Engineer: What is the target, and what is the starting point?

Analyst: The target is an N-acetyltransferase domain-containing protein from Bacillaceae, possibly one domain of a longer chain. The binder is a 94-residue minibinder. Structures and binding effects alike are computed by a prediction model; none of them is a laboratory measurement.

Target sequence: MLNIVPASNYDATTVETFFGDHWTSQTNRHELLTHGRFIEINGDRKGFYAIVPKEKGIGQLRTLYFTEQLQASLLLSLIDWIKDEAAENGYQQLMVFSHRLSTDTLFETWGFEKITGKPPISVDKPSEEGEWWMTSVTSSTNVDKTP

Starting binder sequence: SNILKEVFKIIEKIFDKYGISFDEEISEDGENYSFKDIYKALKKIPKSKDAQKAIDDILIAVKKLKKQHPEYKEELKYVIAMPVLLDFNQIFAQ

Modelled complex:
């Protein structure tokens, strides 16, 4: 059974243990403890992501992390589910930083568009070369329409 | 489906380009290709610098194939996701 569980339900040590050596490379770790979510299958933590609130109704998708136990078919559903959750939580847009062609291709395929200029909000400069990507998460049936 | 056969042709061509050994046992059926067969083929790519270029070329070619065949959009989205899963235990959004 797949469950999405807030990281704030666990002690910080549980989150740190899940990431292992990756934990020390994360910036703004309190954001991960506060806004992080575990992807759990049969009670076992298999993945993680965070949607961090930013200015102008933007959520930053951070620290997308999958273990080898997470099936590819779930990945396809998870990106769509993350977008739906963001819309349900009142975000207008999601932003994500991508530093690999594989994740560029993933985000592009799931409807993100590359930001070709300044991001619309202030963001920490990533240590690696890469691109910011953004998508609207408002329902398509609500585009240009009011009740 | 014939669309996964086209994906295998792309992989074969790129393996030749990068000198990656293409094992005939990848396709168990020989005529029907599955997502499992594609995943097995991608797992054979070494984790060297040159292997990363092969994955990139495969992704570029599969993206073109997806544009040409919108009727297979969902199948080809699955193929596009496979290289991300091969980098498991990595953080790929910041």
């Amino acid at each position: 059974m797949l469950n999405i569980v807030p990281a704030s339900n666990y002690d910080a040590t549980t989150v740190e243990t899940f990431f292992g050596d990756h934990w020390t490379s994360q910036t703004n770790r309190h954001e991960l403890l506060t806004h992080g979510r575990f992807i759990e299958i049969n009670g076992d933590r298999k993945g993680f992501y965070a949607i961090v609130p930013k200015e102008k109704g933007i959520g930053q998708l951070r620290t997308l992390y999958f273990t080898e136990q997470l099936q590819a078919s779930l990945l396809l559903s998870l990106i769509d589910w993350i977008k739906d959750e963001a819309a349900e939580n009142g975000y207008q847009q999601l932003m994500v930083f991508s530093h690999r062609l594989s994740t560029d291709t993933l985000f592009e395929t799931w409807g993100f568009e590359k930001i070709t200029g300044k991001p619309p909000i202030s963001v920490d400069k990533p240590s690696e070369e890469g691109e910011w990507w953004m998508t609207s998460v408002t329902s398509s049936t609500n585009v240009d329409k009011t009740p | 489906s014939n669309i996964l056969k086209e994906v295998f042709k792309i992989i074969e061509k790129i393996f030749d380009k990068y000198g990656i050994s293409f094992d005939e046992e990848i396709s168990e059926d020989g005529e029907n290709y599955s997502f499992k067969d594609i995943y097995k083929a991608l797992k054979k790519i070494p984790k060297s610098k040159d292997a990363q270029k092969a994955i990139d070329d495969i992704l570029i070619a599969v993206k073109k194939l997806k544009k040409q065949h919108p009727e297979y959009k969902e199948e080809l989205k699955y193929v596009i996701a496979m290289p991300v899963l091969l980098d498991f235990n990595q953080i790929f959004a910041q």

Engineer: How does the starting design sit on the target?

Analyst: Two binder helices and the tail carry the modelled interface. On helix 3, D56, L59, I60 and K63 meet target residues L101, S102 and T105, and K63 also forms a salt bridge with target E108. On helix 4, Y78, A81, V84, L85 and F88 lie along a largely greasy strip that includes the target's F66, A72, L75, L76 and L106, while D87 pairs with target R100. The tail, from N89 to Q94, runs beside target residues 62 to 66, held largely by backbone hydrogen bonds.

Engineer: The first candidate carries three mutations: Y78R and I80L on helix 4, and A93V in the tail. What were the old residues doing?

Analyst: Y78 packs against target A72, S73 and L76, I80 against T105, and A93 bonds backbone to backbone with T63. The candidate comes out level with the running best in the prediction, so the starting design stays. R78 only grazes its old neighbours, L80 still meets T105, and V93 loses the T63 bond and skims F97. Elsewhere, binder Y39 gains a hydrogen bond to target Q69. Gains and losses may offset each other, but the contacts can't separate the three mutations.

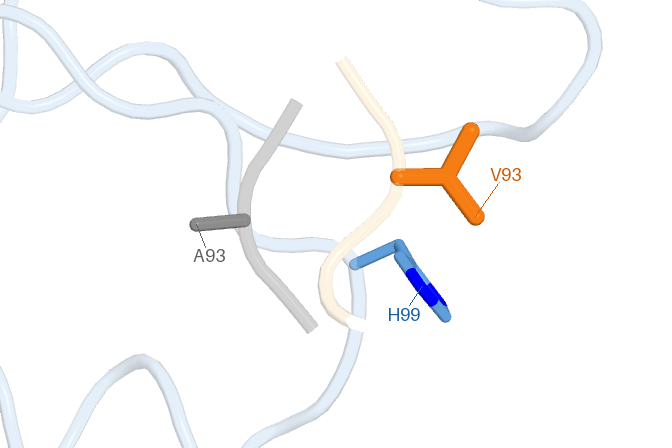
Close-up of A93V, with the old side chain in gray, the new one in orange and target residue H99 in blue; the old binder is laid onto the new pose. Here and below, any dashes link polar atoms that lie close in one sampled model; some don't hold up in repeat predictions, and the text doesn't count them.

Engineer: Next is Q90N, near the end of helix 4. What does Q90 touch?

Analyst: Very little: it skims target H22, L64, Y65 and F66. Predicted binding is essentially unchanged, and the mutation isn't carried forward. N90 is just as lightly engaged, now near L64 and R100. Swapping one polar amide for a slightly shorter one probably matters little where contact is this thin.

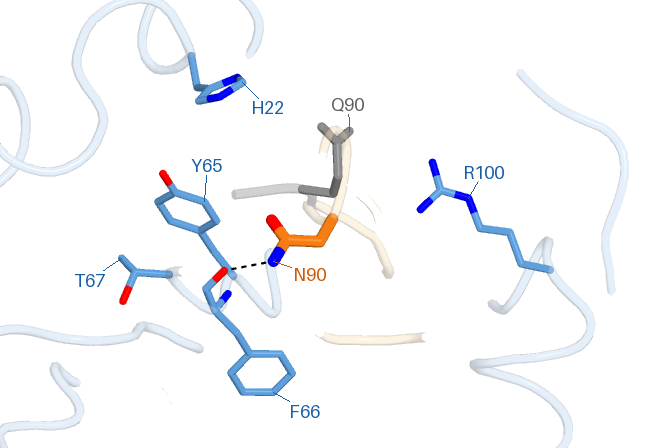
Close-up of Q90N, with target residues H22, Y65, F66, T67 and R100.

Engineer: Then V84I, in the middle of helix 4. What surrounds V84?

Analyst: It is well buried, against target F66, L75, S102 and L106. This candidate ranks better than the running best and replaces it, so I84 is carried forward. I84 keeps L75, S102 and L106, gives up F66 and picks up T105. The likely reason is size: isoleucine is a little larger than valine and just as greasy, which suits this pocket. Nearby, D87 adds a hydrogen bond to target S102, and K47 a salt bridge to target E68.

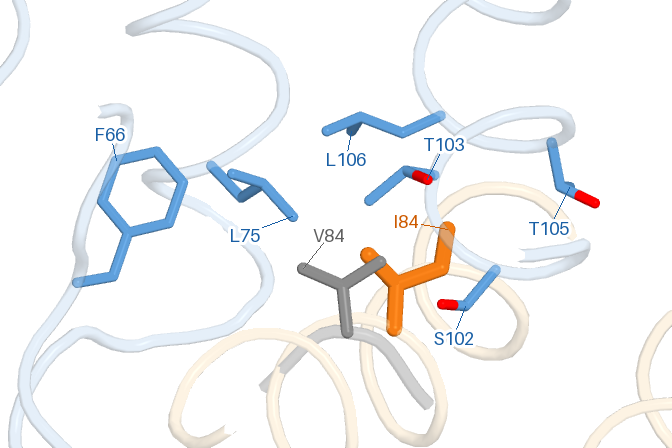
Close-up of V84I, with target residues F66, L75, S102, T103, T105 and L106.

Engineer: With I84 in place, the next mutation is L85R, one residue along. What is L85's role?

Analyst: L85 packs against target F66, L70, A72 and L75, a mostly greasy patch. The candidate falls far behind in the prediction. The model no longer settles on a trustworthy placement of the binder, so there are no new contacts to read. A likely reason is that arginine puts a positive charge where the target offers mainly greasy surface.

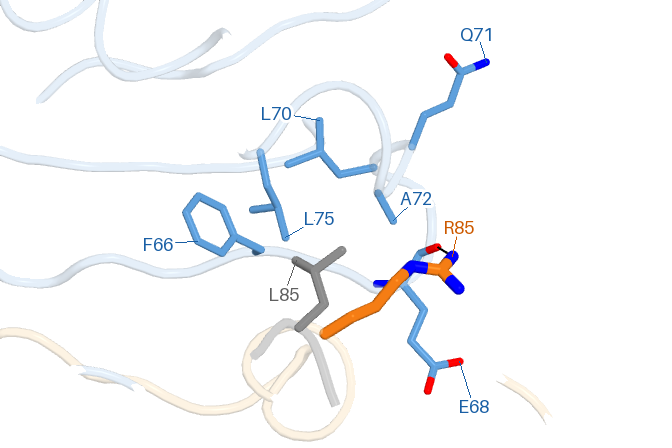
Close-up of L85R, with target residues F66, E68, L70, Q71, A72 and L75.

Engineer: I80Y goes back to a position seen in the first candidate. What does I80 do now?

Analyst: In the running best it only brushes target T105. Even so, I80Y ranks far worse, again without a reliable placement. Tyrosine's bulky ring is probably too large for this spot; the similarly sized leucine, tried earlier alongside two other mutations, kept its contact with T105.

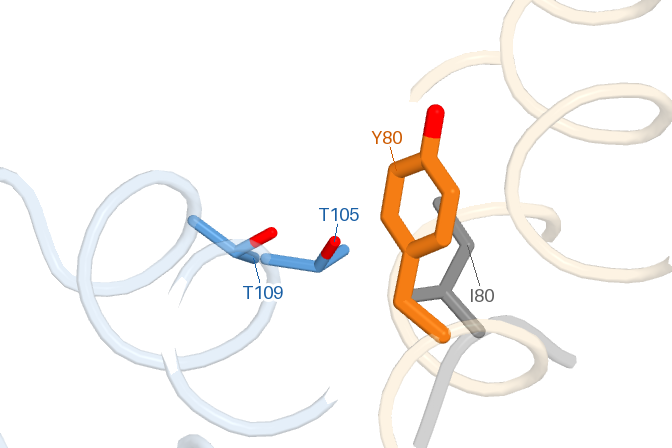
Close-up of I80Y, with target residues T105 and T109.

Engineer: A93F puts a large aromatic ring in the tail. Does A93 hold anything at this stage?

Analyst: Nothing consistent in the running best. The candidate comes out about even, and A93 stays. F93 does find a partner, lying against target Q26, but a greasy ring against a polar side chain probably adds little.

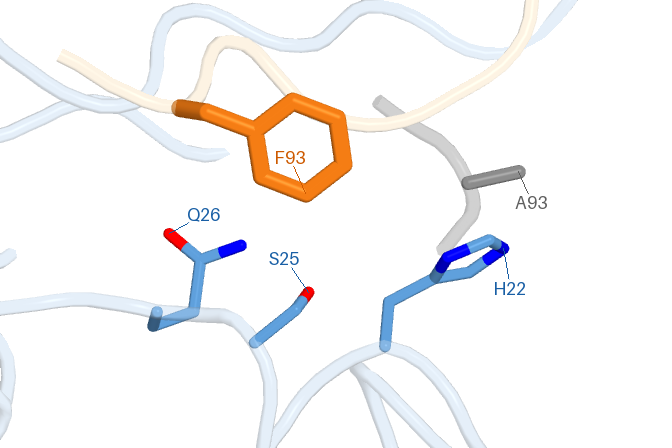
Close-up of A93F, with target residues H22, S25 and Q26 and the old binder laid onto the new pose.

Engineer: D87E keeps the negative charge and lengthens the side chain. What does D87 hold?

Analyst: It forms a salt bridge with target R100 and both hydrogen-bonds to and packs against target S102. Predicted binding is far weaker with glutamate, and no dependable pose emerges. Since the charge is unchanged, the extra length is the likely problem.

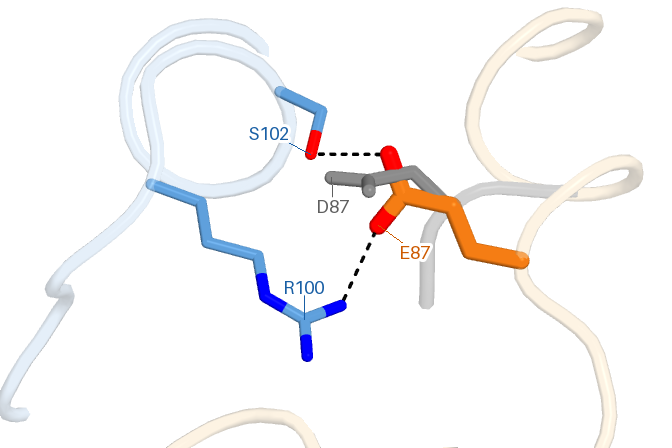
Close-up of D87E, with target residues R100 and S102.

Engineer: And A81L, which enlarges a small residue on helix 4?

Analyst: A81 sits close against target A72 and L75. The candidate drops far behind the running best, and the model can't place the binder with confidence. Leucine is greasy enough for the neighbourhood, so crowding is the likelier trouble: alanine is small and already in close contact.

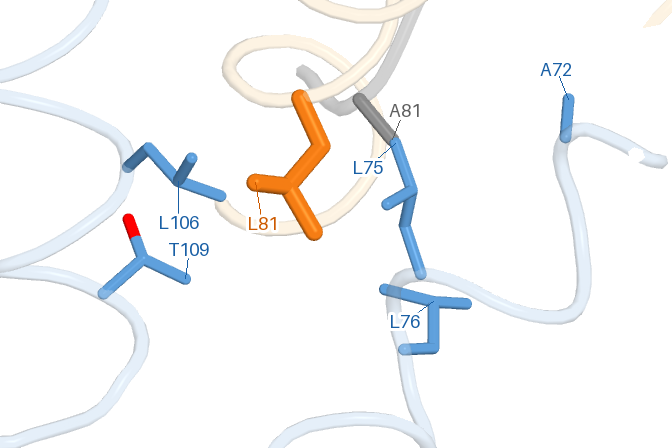
Close-up of A81L, with target residues A72, L75, L76, L106 and T109.

Engineer: D87H tests the aspartate position again, this time with a ring. What becomes of the links to R100 and S102?

Analyst: Aspartate's salt bridge and hydrogen bond are both lost, and the candidate ranks worse, though this time a pose survives. H87 has no lasting contact with the target. Histidine lacks the negative charge that pairs with R100, which probably explains the loss. With the glutamate result, it suggests that both charge and length count here.

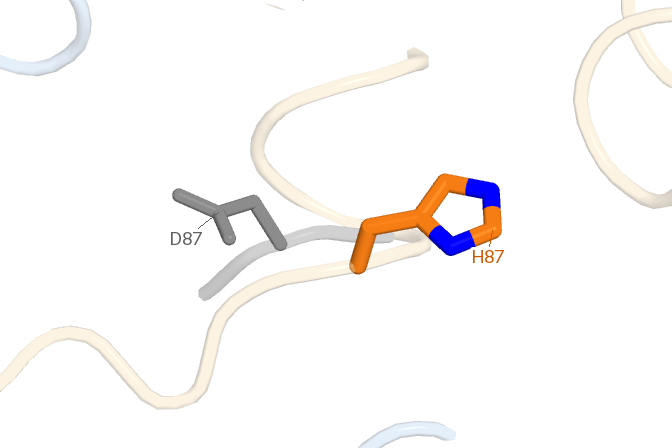
Close-up of D87H, with the old binder laid onto the new pose and no target residue close enough to be drawn.

Engineer: L85H returns to the leucine that faces F66, L70, A72 and L75. How does histidine do there?

Analyst: It comes out behind in the prediction, so L85 stays. H85 does make contacts: its side chain hydrogen-bonds to the backbone of target T67 and L70, and it packs against E68, L70 and A72. But it loses F66 and L75. Histidine is more polar than leucine, and the new hydrogen bonds probably don't repay the lost greasy contact.

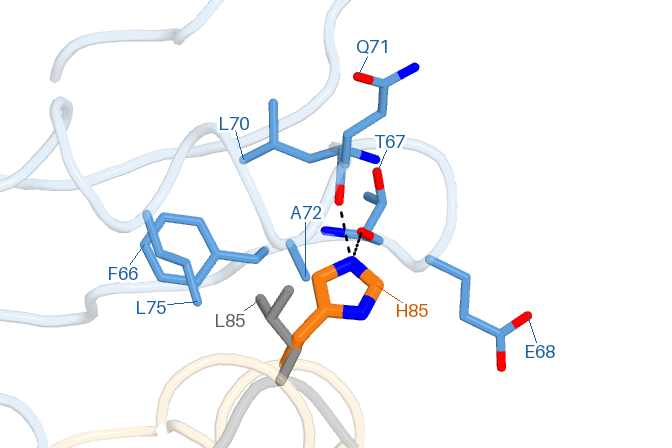
Close-up of L85H, with target residues F66, T67, E68, L70, Q71, A72 and L75.

Engineer: Now three together: Q52E on helix 3, L85N on helix 4 and Q94K at the tail end. What did the old residues contribute?

Analyst: Q52 hydrogen-bonds to target R100 and packs on it, L85 fills its greasy patch, and Q94 skims S25 and Q26. Predicted binding is weaker for the trio. K94 gains a good deal, with a salt bridge to target E128 and packing on F97, H99 and P126. E52, however, merely grazes R100, and N85 swaps F66, A72 and L75 for Q69 while keeping L70. Putting a polar residue at 85 is a plausible cause, given the arginine and histidine results, but this candidate can't isolate it.

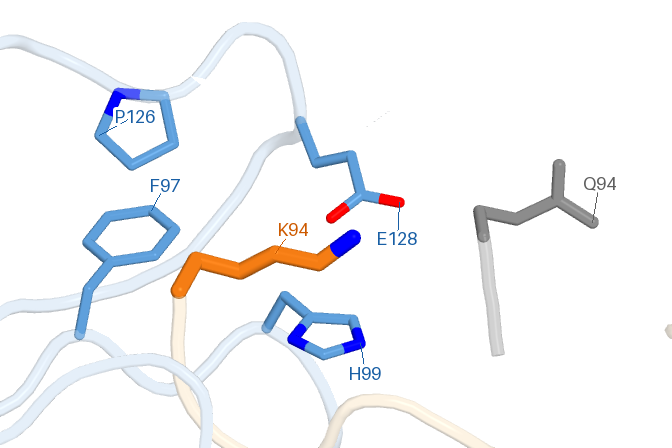
Close-up of Q94K, with target residues F97, H99, P126 and E128 and the old binder laid onto the new pose.

Engineer: K77Q removes a positive charge near the start of helix 4. What does K77 touch?

Analyst: It packs against target T109. The candidate ranks better and becomes the running best, so Q77 joins I84. The contacts don't explain the gain: Q77 only skims L76 and T109, while A81 picks up L76 and L85 loses A72.

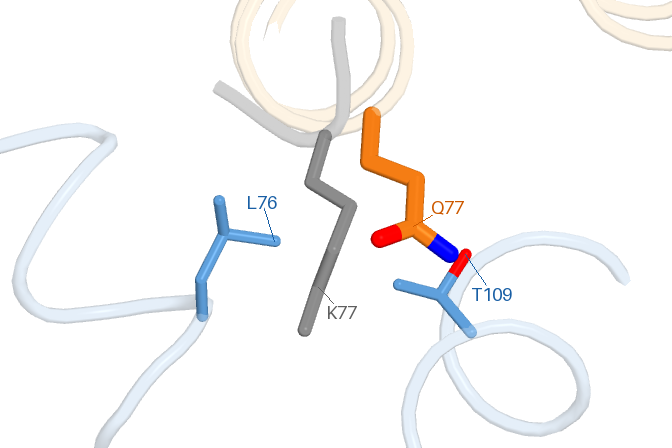
Close-up of K77Q, with target residues L76 and T109.

Engineer: N89L swaps a polar residue for a greasy one near the end of helix 4. What does N89 meet?

Analyst: It leans on target E68. The candidate is on a par with the running best, and N89 stays. L89 keeps E68 and adds T67. That small extra contact is with a partly polar neighbour, which may be why it brings no predicted benefit.

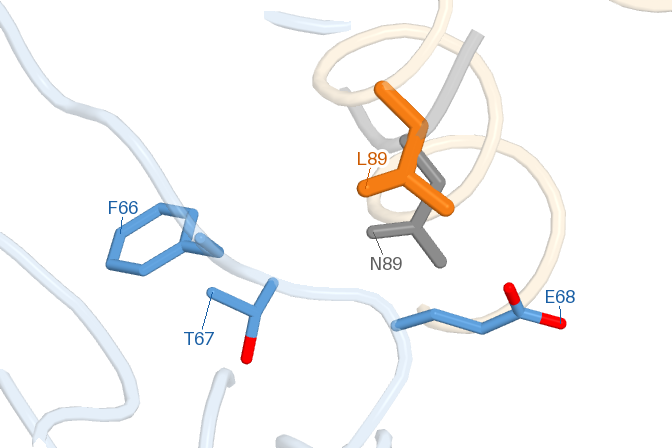
Close-up of N89L, with target residues F66, T67 and E68.

Engineer: Another trio: F88L at the end of helix 4, with F92P and Q94N in the tail. What do the originals do?

Analyst: F88 packs against target L64, F66, T103 and L106, F92 lies on Y65, and Q94 has no steady partner. Together the mutations come out far ahead in the prediction, and all three are carried forward. L88 keeps only F66. P92 meets F19, H22 and Y65, while N94 bonds backbone to backbone with T63 and both hydrogen-bonds to and packs on H99. N89 and Q90 also gain hydrogen bonds, to the backbone of F66 and to H22 respectively. The better-anchored tail is the likely source of the gain, but nothing here divides the credit among the three.

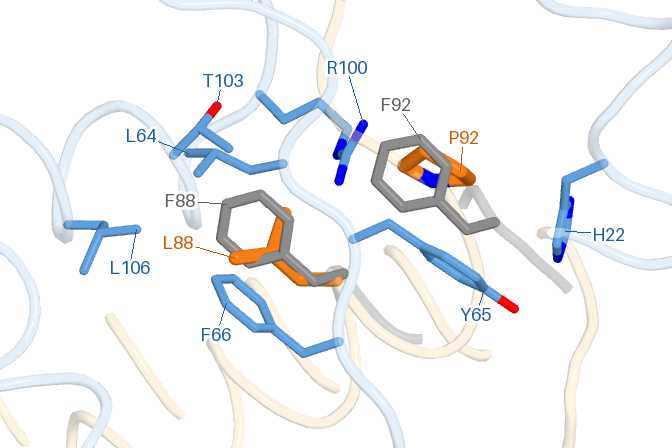
Close-up of F92P and F88L, with target residues H22, L64, Y65, F66, R100, T103 and L106 and the old binder laid onto the new pose.

Engineer: F35Y is on helix 2, which has hardly come up. Is F35 at the interface?

Analyst: No, it has no steady contact with the target. The candidate ranks about the same, and F35 stays. Y35 doesn't reach the target either, so the added hydroxyl has nothing there to work with.

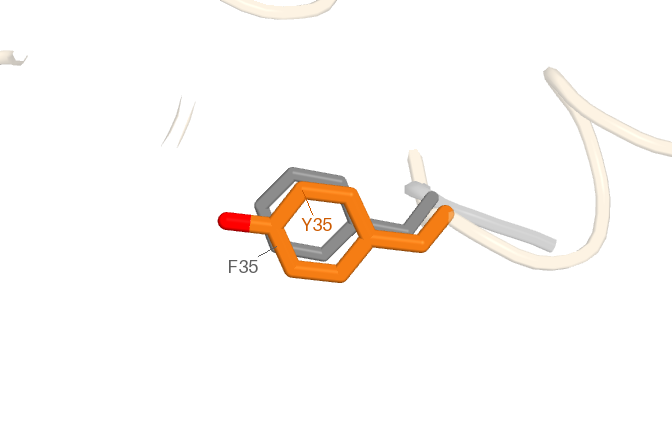
Close-up of F35Y, with no target residue close enough to be drawn.

Engineer: A93Q brings a longer polar side chain to the tail. What is A93 doing in the new running best?

Analyst: It now bonds backbone to backbone with target L64 and packs against it. Predicted binding holds steady, so the mutation isn't adopted. That is surprising given the contacts: Q93 packs on R62, L64, T103 and F107, and its side chain hydrogen-bonds to the backbone of T63, L64 and F97. The contacts don't show why so many additions bring no gain.

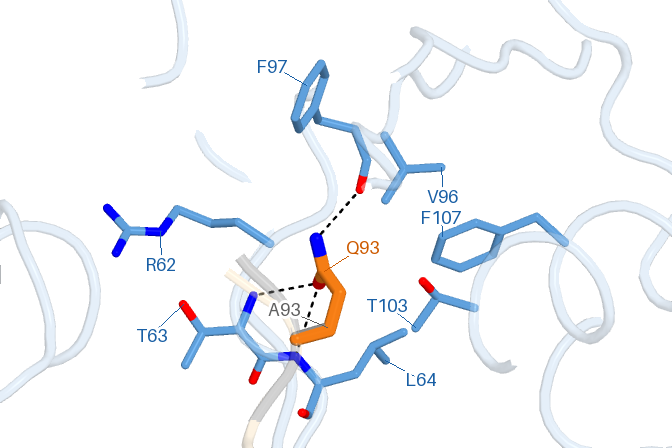
Close-up of A93Q, with target residues R62, T63, L64, V96, F97, T103 and F107.

Engineer: The next candidate combines Q68E on helix 3, L85I on helix 4 and I91N in the tail. What are the old roles?

Analyst: Q68 has no steady target contact, L85 packs on F66 and L70, and I91 packs on R100 and bonds to it through its backbone. The trio ranks worse. E68 still touches nothing on the target, and I85 trades F66 for A72 and L75. N91 keeps the backbone bond but loses the packing. Asparagine is smaller and more polar than isoleucine, so I91N is a reasonable suspect, though not an isolated one.

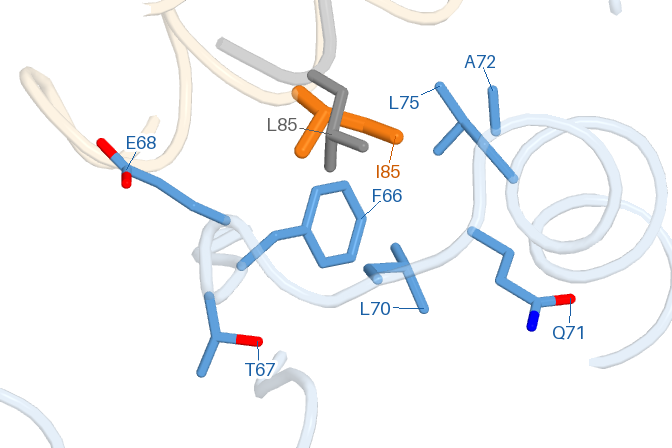
Close-up of L85I, with target residues F66, T67, E68, L70, Q71, A72 and L75.

Engineer: And A81L, M82Q and L85I together, all on helix 4?

Analyst: A81 packs on target A72 and L76, M82 grazes A72, and L85 holds F66 and L70. The candidate finishes level with the running best, which stays. L81 keeps both of its partners, Q82 still only grazes A72, and I85 gains Q69, A72 and L75 while losing F66. So leucine at 81 isn't always ruinous: in this background, and in this company, it fits. Which change makes room for it isn't clear.

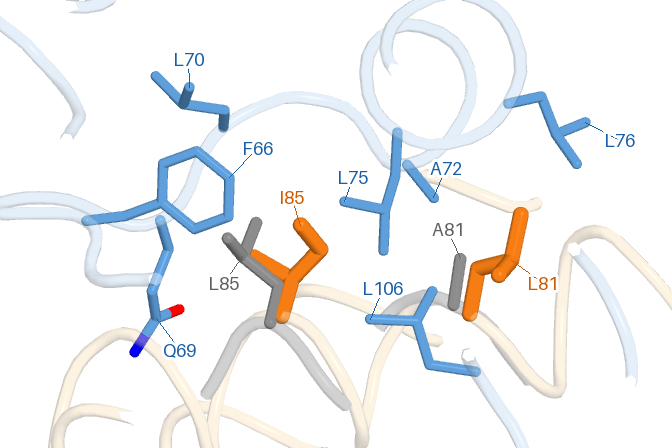
Close-up of L85I and A81L, with target residues F66, Q69, L70, A72, L75, L76 and L106.

Engineer: Which design is the overall best, then?

Analyst: The one carrying V84I, K77Q, F88L, F92P and Q94N. It ranks far better than the starting design, and its predicted interface is confident.

Final binder sequence: SNILKEVFKIIEKIFDKYGISFDEEISEDGENYSFKDIYKALKKIPKSKDAQKAIDDILIAVKKLKKQHPEYKEELQYVIAMPILLDLNQIPAN

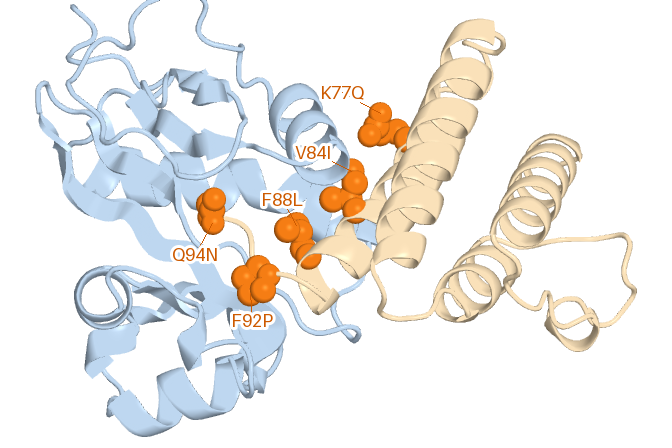
The whole final complex, with the target in pale blue, the binder in pale orange and the side chains that differ from the start shown as orange spheres.

Engineer: What does this target want from a binder?

Analyst: The predictions favor a greasy helix face with one well-placed negative charge and a tail that runs along the target's 62 to 66 stretch. At 84, isoleucine suits the pocket of L75, S102, T105 and L106 better than valine. At 85, keep a greasy residue for the F66 to L75 patch: arginine and histidine both fall behind, as does asparagine in company, while isoleucine holds level in one combination. At 87, aspartate fits R100 and S102; neither glutamate nor histidine replaces it.

Space matters too. Avoid tyrosine at 80, and treat leucine at 81 with caution, since it fails alone but is tolerated in one later combination. Glutamine is favored over lysine at 77, for reasons the contacts don't reveal.

In the tail, leucine at 88, proline at 92 and asparagine at 94 are favored as a set, with their separate shares unknown. A greasy residue at 91 looks prudent, though that rests on one mixed candidate. Position 93 accepts varied side chains without predicted gain, a reminder that more contacts needn't mean stronger predicted binding. On helix 3, D56, L59, I60 and K63 meet L101, S102 and T105 in the final model, but no mutation tests them, so their importance remains an inference.